Q: The target is a MarR family winged helix-turn-helix transcriptional regulator from Paenibacillus.

Target sequence: MAIDQEILEVSNMFRLLMKKASQDWNRGACKMNLTFPQFQILYSLNSRGSLKVSELADTLNLTSAAITGLTDKLCSQNYAERERATDDRRVVYVSITEEGVNAIDAVKETYRAMIERLFDQLSKEDIQHLRRIFAQMLVNIDN

Starting antibody Fv: VH: QVQLQQSGAELVKPGASVKLSCKASGYTFTRHGMNWVRQRPEQGLEWIGWIFPGNGKTQYNEKFKGKATLTTDTSSSTAYMQLSRLTSEDSAVYFCARARARFVLDYWGQGTLVTVSA VL: DIVMTQSPATLSVTPGDRVSLSCRASQSVGNNLHWYQQKSHESPRLLIKYATQLVSGIPSRFSGSGSGSDFTLSINSVEPEDVGVYYCQNGKGFSTTFGAGTKLELK

Folding the sequences together gives this model.
Amino acid sequence: MAIDQEILEVSNMFRLLMKKASQDWNRGACKMNLTFPQFQILYSLNSRGSLKVSELADTLNLTSAAITGLTDKLCSQNYAERERATDDRRVVYVSITEEGVNAIDAVKETYRAMIERLFDQLSKEDIQHLRRIFAQMLVNIDN
Amino acid sequence: QVQLQQSGAELVKPGASVKLSCKASGYTFTRHGMNWVRQRPEQGLEWIGWIFPGNGKTQYNEKFKGKATLTTDTSSSTAYMQLSRLTSEDSAVYFCARARARFVLDYWGQGTLVTVSA
Amino acid sequence: DIVMTQSPATLSVTPGDRVSLSCRASQSVGNNLHWYQQKSHESPRLLIKYATQLVSGIPSRFSGSGSGSDFTLSINSVEPEDVGVYYCQNGKGFSTTFGAGTKLELK
Repeated sequence: MAIDQEILEVSNMFRLLMKKASQDWNRGACKMNLTFPQFQILYSLNSRGSLKVSELADTLNLTSAAITGLTDKLCSQNYAERERATDDRRVVYVSITEEGVNAIDAVKETYRAMIERLFDQLSKEDIQHLRRIFAQMLVNIDN
Repeated sequence: QVQLQQSGAELVKPGASVKLSCKASGYTFTRHGMNWVRQRPEQGLEWIGWIFPGNGKTQYNEKFKGKATLTTDTSSSTAYMQLSRLTSEDSAVYFCARARARFVLDYWGQGTLVTVSA
Repeated sequence: DIVMTQSPATLSVTPGDRVSLSCRASQSVGNNLHWYQQKSHESPRLLIKYATQLVSGIPSRFSGSGSGSDFTLSINSVEPEDVGVYYCQNGKGFSTTFGAGTKLELK
């Protein structure tokens, strides 16, 4: 059960890559005070329209309590509105505001630039290999 | 009780300018976009633009760029629309409408009639 | 520009009728579709937001359905006070457009 030194090296590189990507997002999005999950919520609302808290939870693979906390912050920033359904008060809808649309528009270029830098100097062949490798790793972790 | 009270009817000559007002009450004026909509006689609704009073940002329908100018006075909770170089095509009722969320126009003013007559 | 097409242009009804008004968007708008009623000499009134969400204070005989590009406003038992023009509105993007309207009138 000895772990290959090359596998350990690659594993450490992956951890460092994720840490640096997270730091890059935080620098680029701090002026709008948006975490990545908050960006994902606003992005979903912008494209799909008003969504239930449960639908957002499913989309982000998070609990409804987590979505409620994230949307609380978005509402306090005036990026989103939350409202109970008129015909079923157990249902809560979330909607994007004009300021929310402006906020995600402001960080879209930061996200695009980050992705372009991350994959810079990689060939199409390299991208195809990464896709194949990540797909297999995802299968492995689900088993 | 959100209310939007618009200024009175205007009768103006071609080439003139007019400044319409919309006074808001019953909500926090700076937290919601104010939209303007035109309705010409026997016709439907045309969106002119919106202004967000909290930061003064505007968005215009391309058709109305150069025709309409949107401003606000946050101290009086009043939105304004100036219409320039009026022609008979600009004769219409002009509504202000508050957005609860992006383009959800949940409260409307009573409308201001503008008549452009030689 | 997203073009909103409403049909029919005019609908003549008898009180108690069940009616449906159609609205089609030239591109998908998700559920960013809102319905307004305008009675004679009045301001428009928001009825349905986000295709299906009934606005507080609007009678339950009104309902909305659809998503993407095809939408329907239904009145399950028309009352005389429902006479007026009904507009759909695209709420997606940086600008908005209204349909030409459907006029609901009594026979």

A: Every structure and outcome discussed here is computed rather than measured.

Q: With each chain numbered sequentially, H: and L: marking heavy and light, and target residues unprefixed, what does H:F103L do?

A: H:F103, in CDR-H3, only grazes E98. The mutation is computed to be unfavorable. Leucine is just as peripheral, and although H:F52 gains packing against E98, hydrogen bonds from H:N55 to E99 and H:R102 to I96 disappear. The ring may help shape the loop.

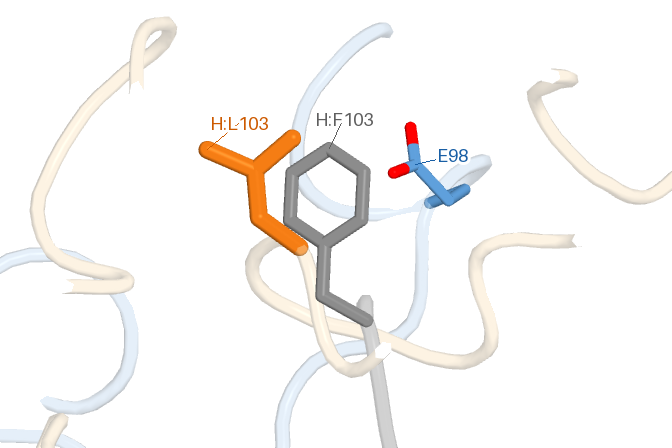
H:F103L beside E98, with the old side chain gray, the new one orange and target residues blue. Throughout, dashed lines are the polar contacts of just the one model drawn; the text goes by what most predictions agree on, which may be fewer bonds.

Q: What about L:F94Y?

A: This CDR-L3 phenylalanine rests against the helical residues V101 and D105. The modelled interaction gets stronger, and the variant becomes the reference. Tyrosine still packs against D105 and adds a hydrogen bond to it, so its hydroxyl probably suits the carboxylate.

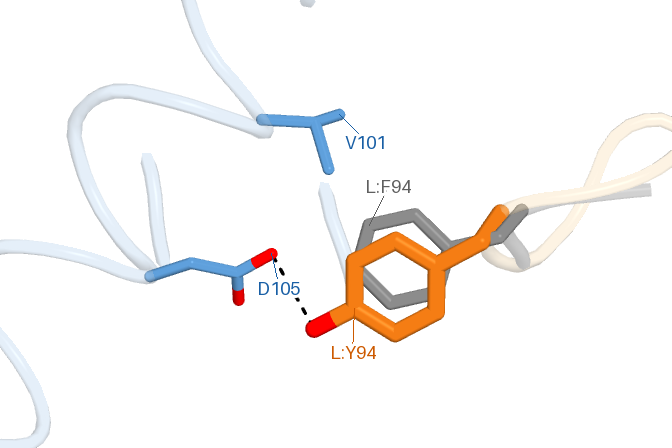
L:F94Y with V101 and D105.

Q: How does H:A101Q + H:F103K + L:Y94R fare?

A: H:A101 brushes S95 and I96, H:F103 skims E98, and L:Y94 packs and hydrogen-bonds with D105. Computed binding goes down. Glutamine hydrogen-bonds to E81 and lies against S95, lysine hardly reaches E98, and arginine forms a salt bridge with D105. These contacts may not repay the loss of two aromatic rings, though no single mutation can be blamed.

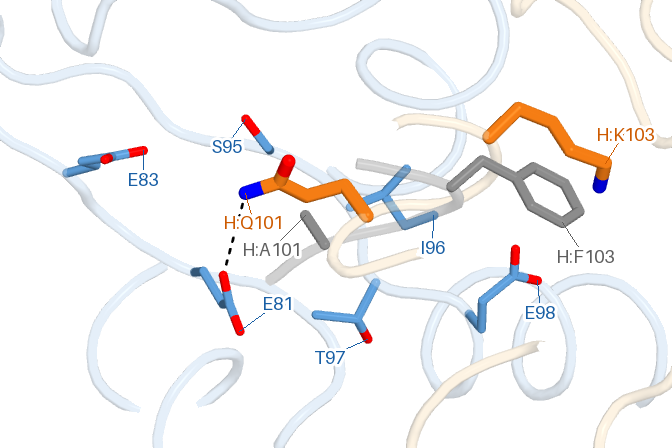
H:A101Q + H:F103K near E81, S95, I96 and E98.

Q: And H:R102F?

A: This CDR-H3 arginine hydrogen-bonds to N46 and leans on E98 and V101. The mutation is predicted to be harmful. Phenylalanine makes a backbone hydrogen bond with I96 and packs against I96, T97, E98 and V101, while H:K57 settles against N102. The N46 bond is lost, but the contacts do not clearly explain the decline.

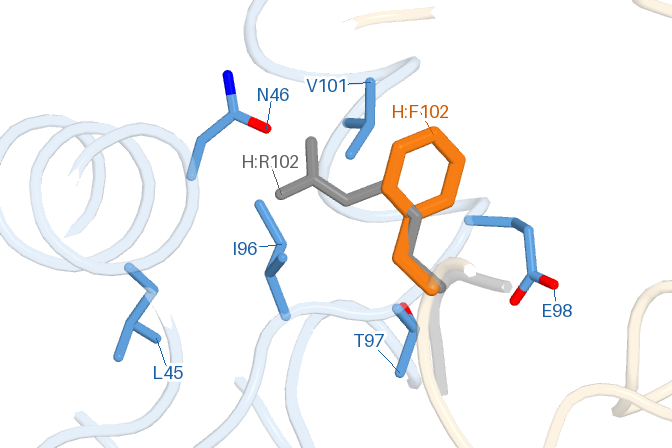
H:R102F among N46, I96, T97, E98 and V101.

Q: What happens with H:A99D?

A: H:A99, also in CDR-H3, has no lasting contact with the target. The variant is far inferior by the score, and no reliable binding arrangement emerges. A larger side chain may disturb the loop, and a negative one may also repel nearby E98.

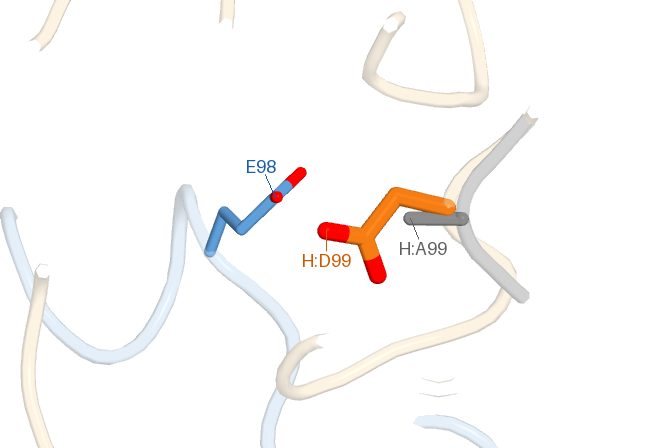
H:A99D overlaid on the reference's pose, near E98.

Q: What does H:K57S do in CDR-H2?

A: The reference's lysine makes only glancing contact with N102. The modelled interaction gets weaker, even though serine hydrogen-bonds to N102. A long, positive side chain near acidic E99 may be worth more than that bond.

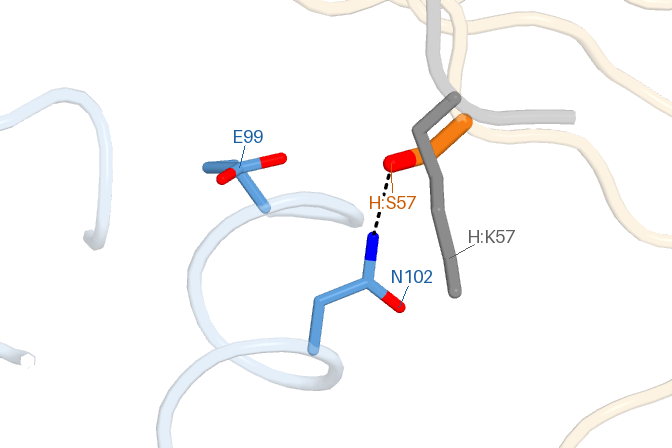
H:K57S with E99 and N102.

Q: How about H:A99Q?

A: The alanine, again, has no steady partner on the target. Computed binding goes down sharply. Glutamine hydrogen-bonds to E98, but H:R100 loses its salt bridge with E83, and H:R102 no longer packs against E98 or V101. Since neutral and acidic replacements both fare badly, size is the likely shared problem.

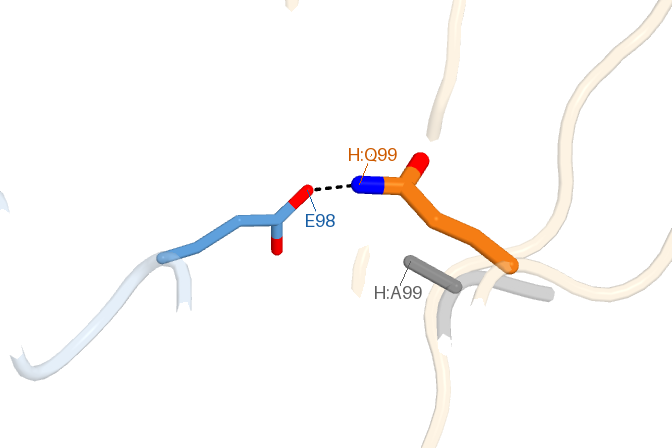
H:A99Q beside E98.

Q: What comes of H:N55R + H:R102I + L:Q53R?

A: In the reference, H:N55 has no consistent contact, H:R102 engages N46, E98 and V101, and L:Q53, in CDR-L2, hydrogen-bonds to S50 and rests on Y93. The combination is computed to be favorable and becomes the reference.

H:R55 forms a salt bridge with E99, and L:R53 forms one with E83 while keeping the glutamine's contacts. Isoleucine makes a backbone hydrogen bond with I96 and packs against I96, E98 and V101. Elsewhere, H:K57 gains packing against N102, while H:R100 loses a bridge to E81 and L:Y50 its packing against G49. Matching the target's negative charge plausibly helps, and isoleucine may fit more easily than phenylalanine, but their contributions cannot be separated.

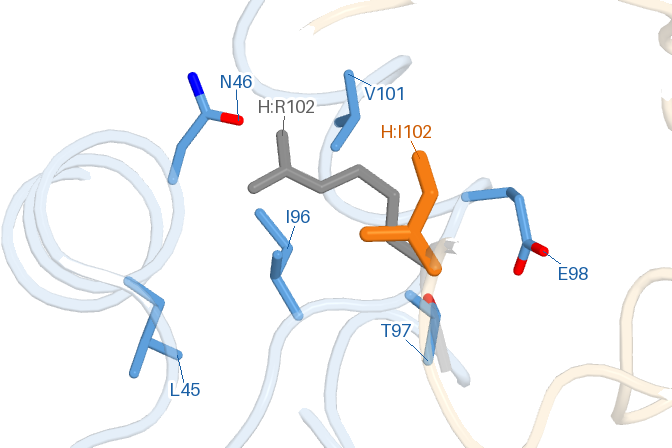
H:R102I among N46, I96, T97, E98 and V101.

Q: And H:T30A + H:F52S + L:S56T?

A: H:T30 brushes N78, H:F52 lies against E98 and E99, and L:S56 has no stable contact. The set is predicted to be harmless but no improvement, so the reference stays. Alanine still skims N78, serine hydrogen-bonds to E99, and threonine just reaches T86. The new bond may offset the lost ring packing.

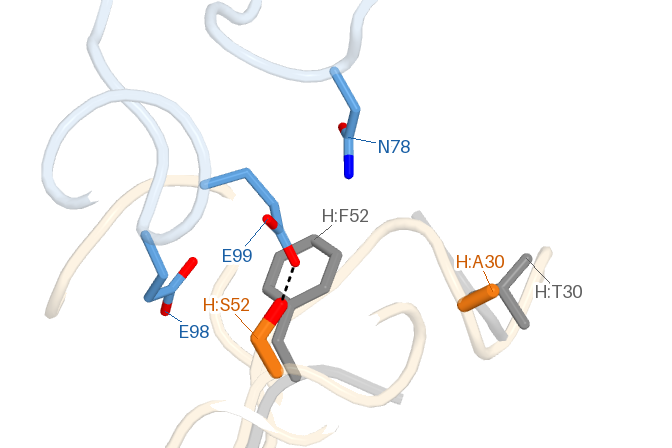
H:T30A + H:F52S with N78, E98 and E99.

Q: What about H:G33H + H:F52Y + L:S56D?

A: H:G33, in CDR-H1, grazes E98, H:F52 covers E98 and E99, and L:S56 has no regular partner. The modelled interaction gets much weaker. Histidine packs against E98, tyrosine hydrogen-bonds to N78, and aspartate brushes T86. Meanwhile H:R31 loses its backbone bond to N78, L:Y50 its packing against S95, and L:R53 its bridge to E83. Added bulk near E98 may shift the interface, though the new negative charge could also contribute.

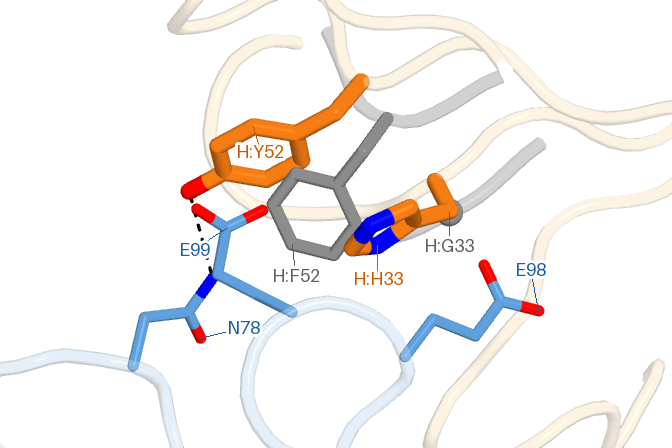
H:G33H + H:F52Y with N78, E98 and E99.

Q: How does H:K57R + L:G30P turn out?

A: H:K57 rests against N102, and L:G30, in CDR-L1, lightly touches R48. Computed binding goes up, making this the reference. Arginine keeps the N102 packing and takes over the E99 salt bridge from H:R55. Proline packs against R48, although L:N31 loses its backbone bond there, and H:R100 regains its bridge to E81. Either arginine's reach or proline's packing and rigidity could account for the gain.

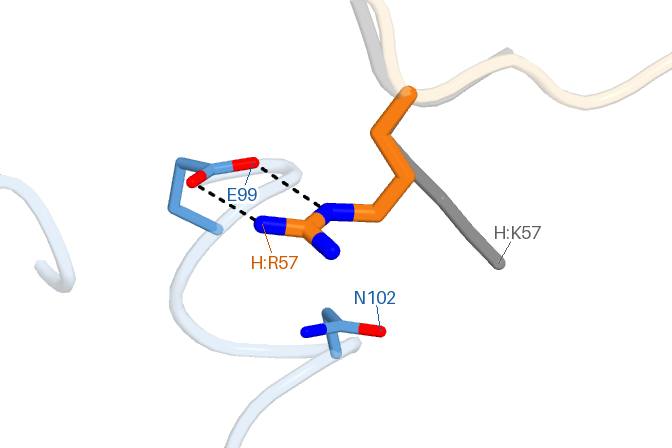
H:K57R with E99 and N102.

Q: What does H:R31H + H:G33Y + L:P30D do?

A: H:R31 hydrogen-bonds to the C75 backbone and holds N78 through packing and both side-chain and backbone hydrogen bonds. H:G33 skims E98, and L:P30 sits against R48. The variant is computed to be highly unfavorable and cannot be placed on the target with confidence. Histidine may lack the reach, tyrosine may crowd E98, and aspartate gives up the proline ring, but the cause is unresolved.

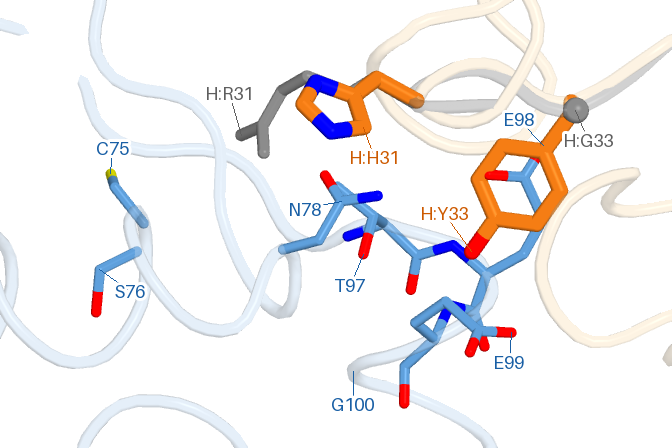
H:R31H + H:G33Y overlaid on the reference's pose, near C75, N78 and E98.

Q: And H:R100K + L:N32F?

A: H:R100 forms a salt bridge with E81, while L:N32 just reaches N46 and G49. Computed binding is essentially unchanged, and the reference is kept. Lysine only grazes E81 and E83, whereas phenylalanine packs against N46, R48 and G49. A lost bridge and added packing may cancel out.

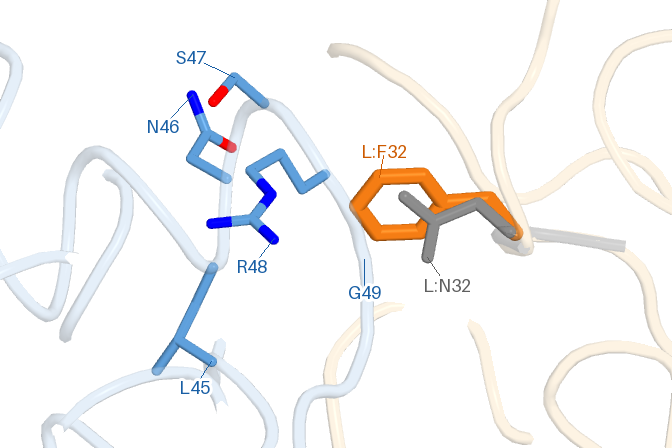
L:N32F beside N46, R48 and G49.

Q: What happens with H:F103L + L:N31P?

A: H:F103 brushes E98, and L:N31 lies against G49 and hydrogen-bonds to the S50 backbone. The variant is inferior by the score. Leucine remains marginal, and proline trades the asparagine's contacts for packing against R48. H:R100 gains a bond to the R82 backbone, but H:R31 loses its backbone bond to N78, and L:P30 and L:Y50 stop packing against R48 and S95, respectively. Adjacent prolines may strain the loop, though H:F103L is also unfavorable alone in the starting design.

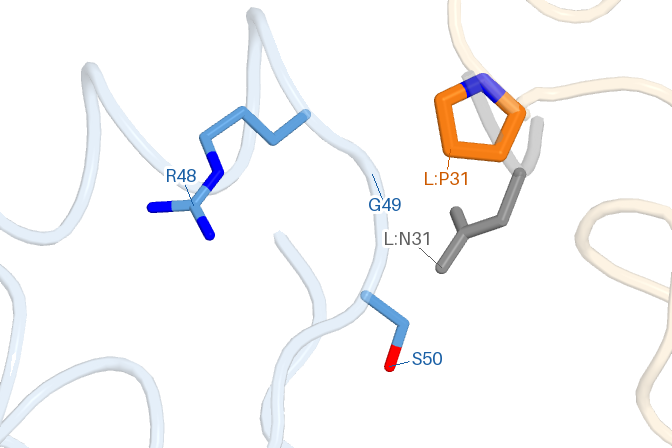
L:N31P with R48, G49 and S50.

Q: What about L:N32T?

A: The asparagine makes light contact with N46 and G49. The mutation is computed to be neutral and is not carried forward. Threonine only skims G49. The L:R53 bridge to E83, the H:R31 backbone bond to N78 and the L:K92 bond to the S47 backbone all drop out, so the contacts do not explain the unchanged result.

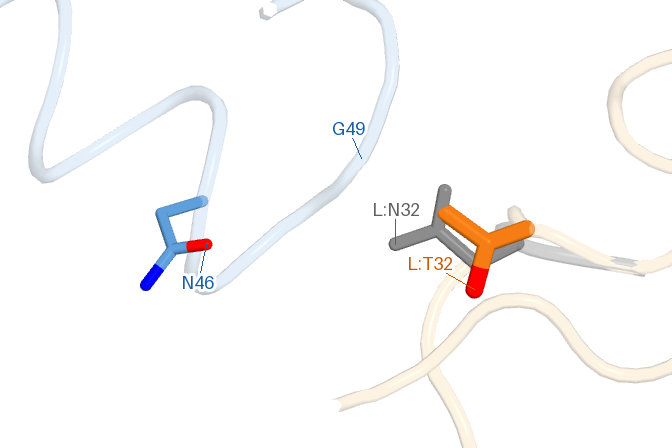
L:N32T with N46 and G49.

Q: Which design is best overall?

A: It carries H:N55R + H:K57R + H:R102I + L:G30P + L:Q53R + L:F94Y. It is far superior to the start by the score, and its interface is predicted with confidence.

Final sequence: VH: QVQLQQSGAELVKPGASVKLSCKASGYTFTRHGMNWVRQRPEQGLEWIGWIFPGRGRTQYNEKFKGKATLTTDTSSSTAYMQLSRLTSEDSAVYFCARARAIFVLDYWGQGTLVTVSA VL: DIVMTQSPATLSVTPGDRVSLSCRASQSVPNNLHWYQQKSHESPRLLIKYATRLVSGIPSRFSGSGSGSDFTLSINSVEPEDVGVYYCQNGKGYSTTFGAGTKLELK

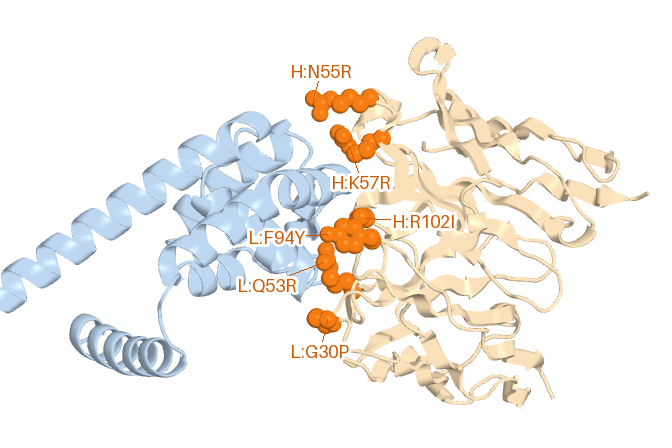
The whole final complex, with the target pale blue, the binder pale orange and side chains that differ from the start as orange spheres.

Q: What does this target want from a binder?

A: The predictions favor long, positive side chains facing its glutamates: H:R57 at E99, H:R100 at E81, and L:K49 and L:R53 at E83. They also favor a ring with a hydroxyl at L:Y94, against V101 and D105, the only gain traced to a single mutation. Aliphatic H:I102 along I96 to V101 and rigid L:P30 against R48 are favored as parts of combinations.

Around these, H:R31 holds C75 and N78, the rings of H:W50 and H:F52 cover E98, and L:N31 and L:Y50 engage the patch formed by G49, S50 and S95.

The predictions favor keeping H:A99 small and H:F103 aromatic, although neither makes much contact, and they disfavor serine at H:57 and phenylalanine at H:102. On the weaker evidence of combined mutations, they also argue against bulk at H:G33 and proline at L:N31. A new hydrogen bond is no guarantee of better computed binding, especially when it displaces established contacts.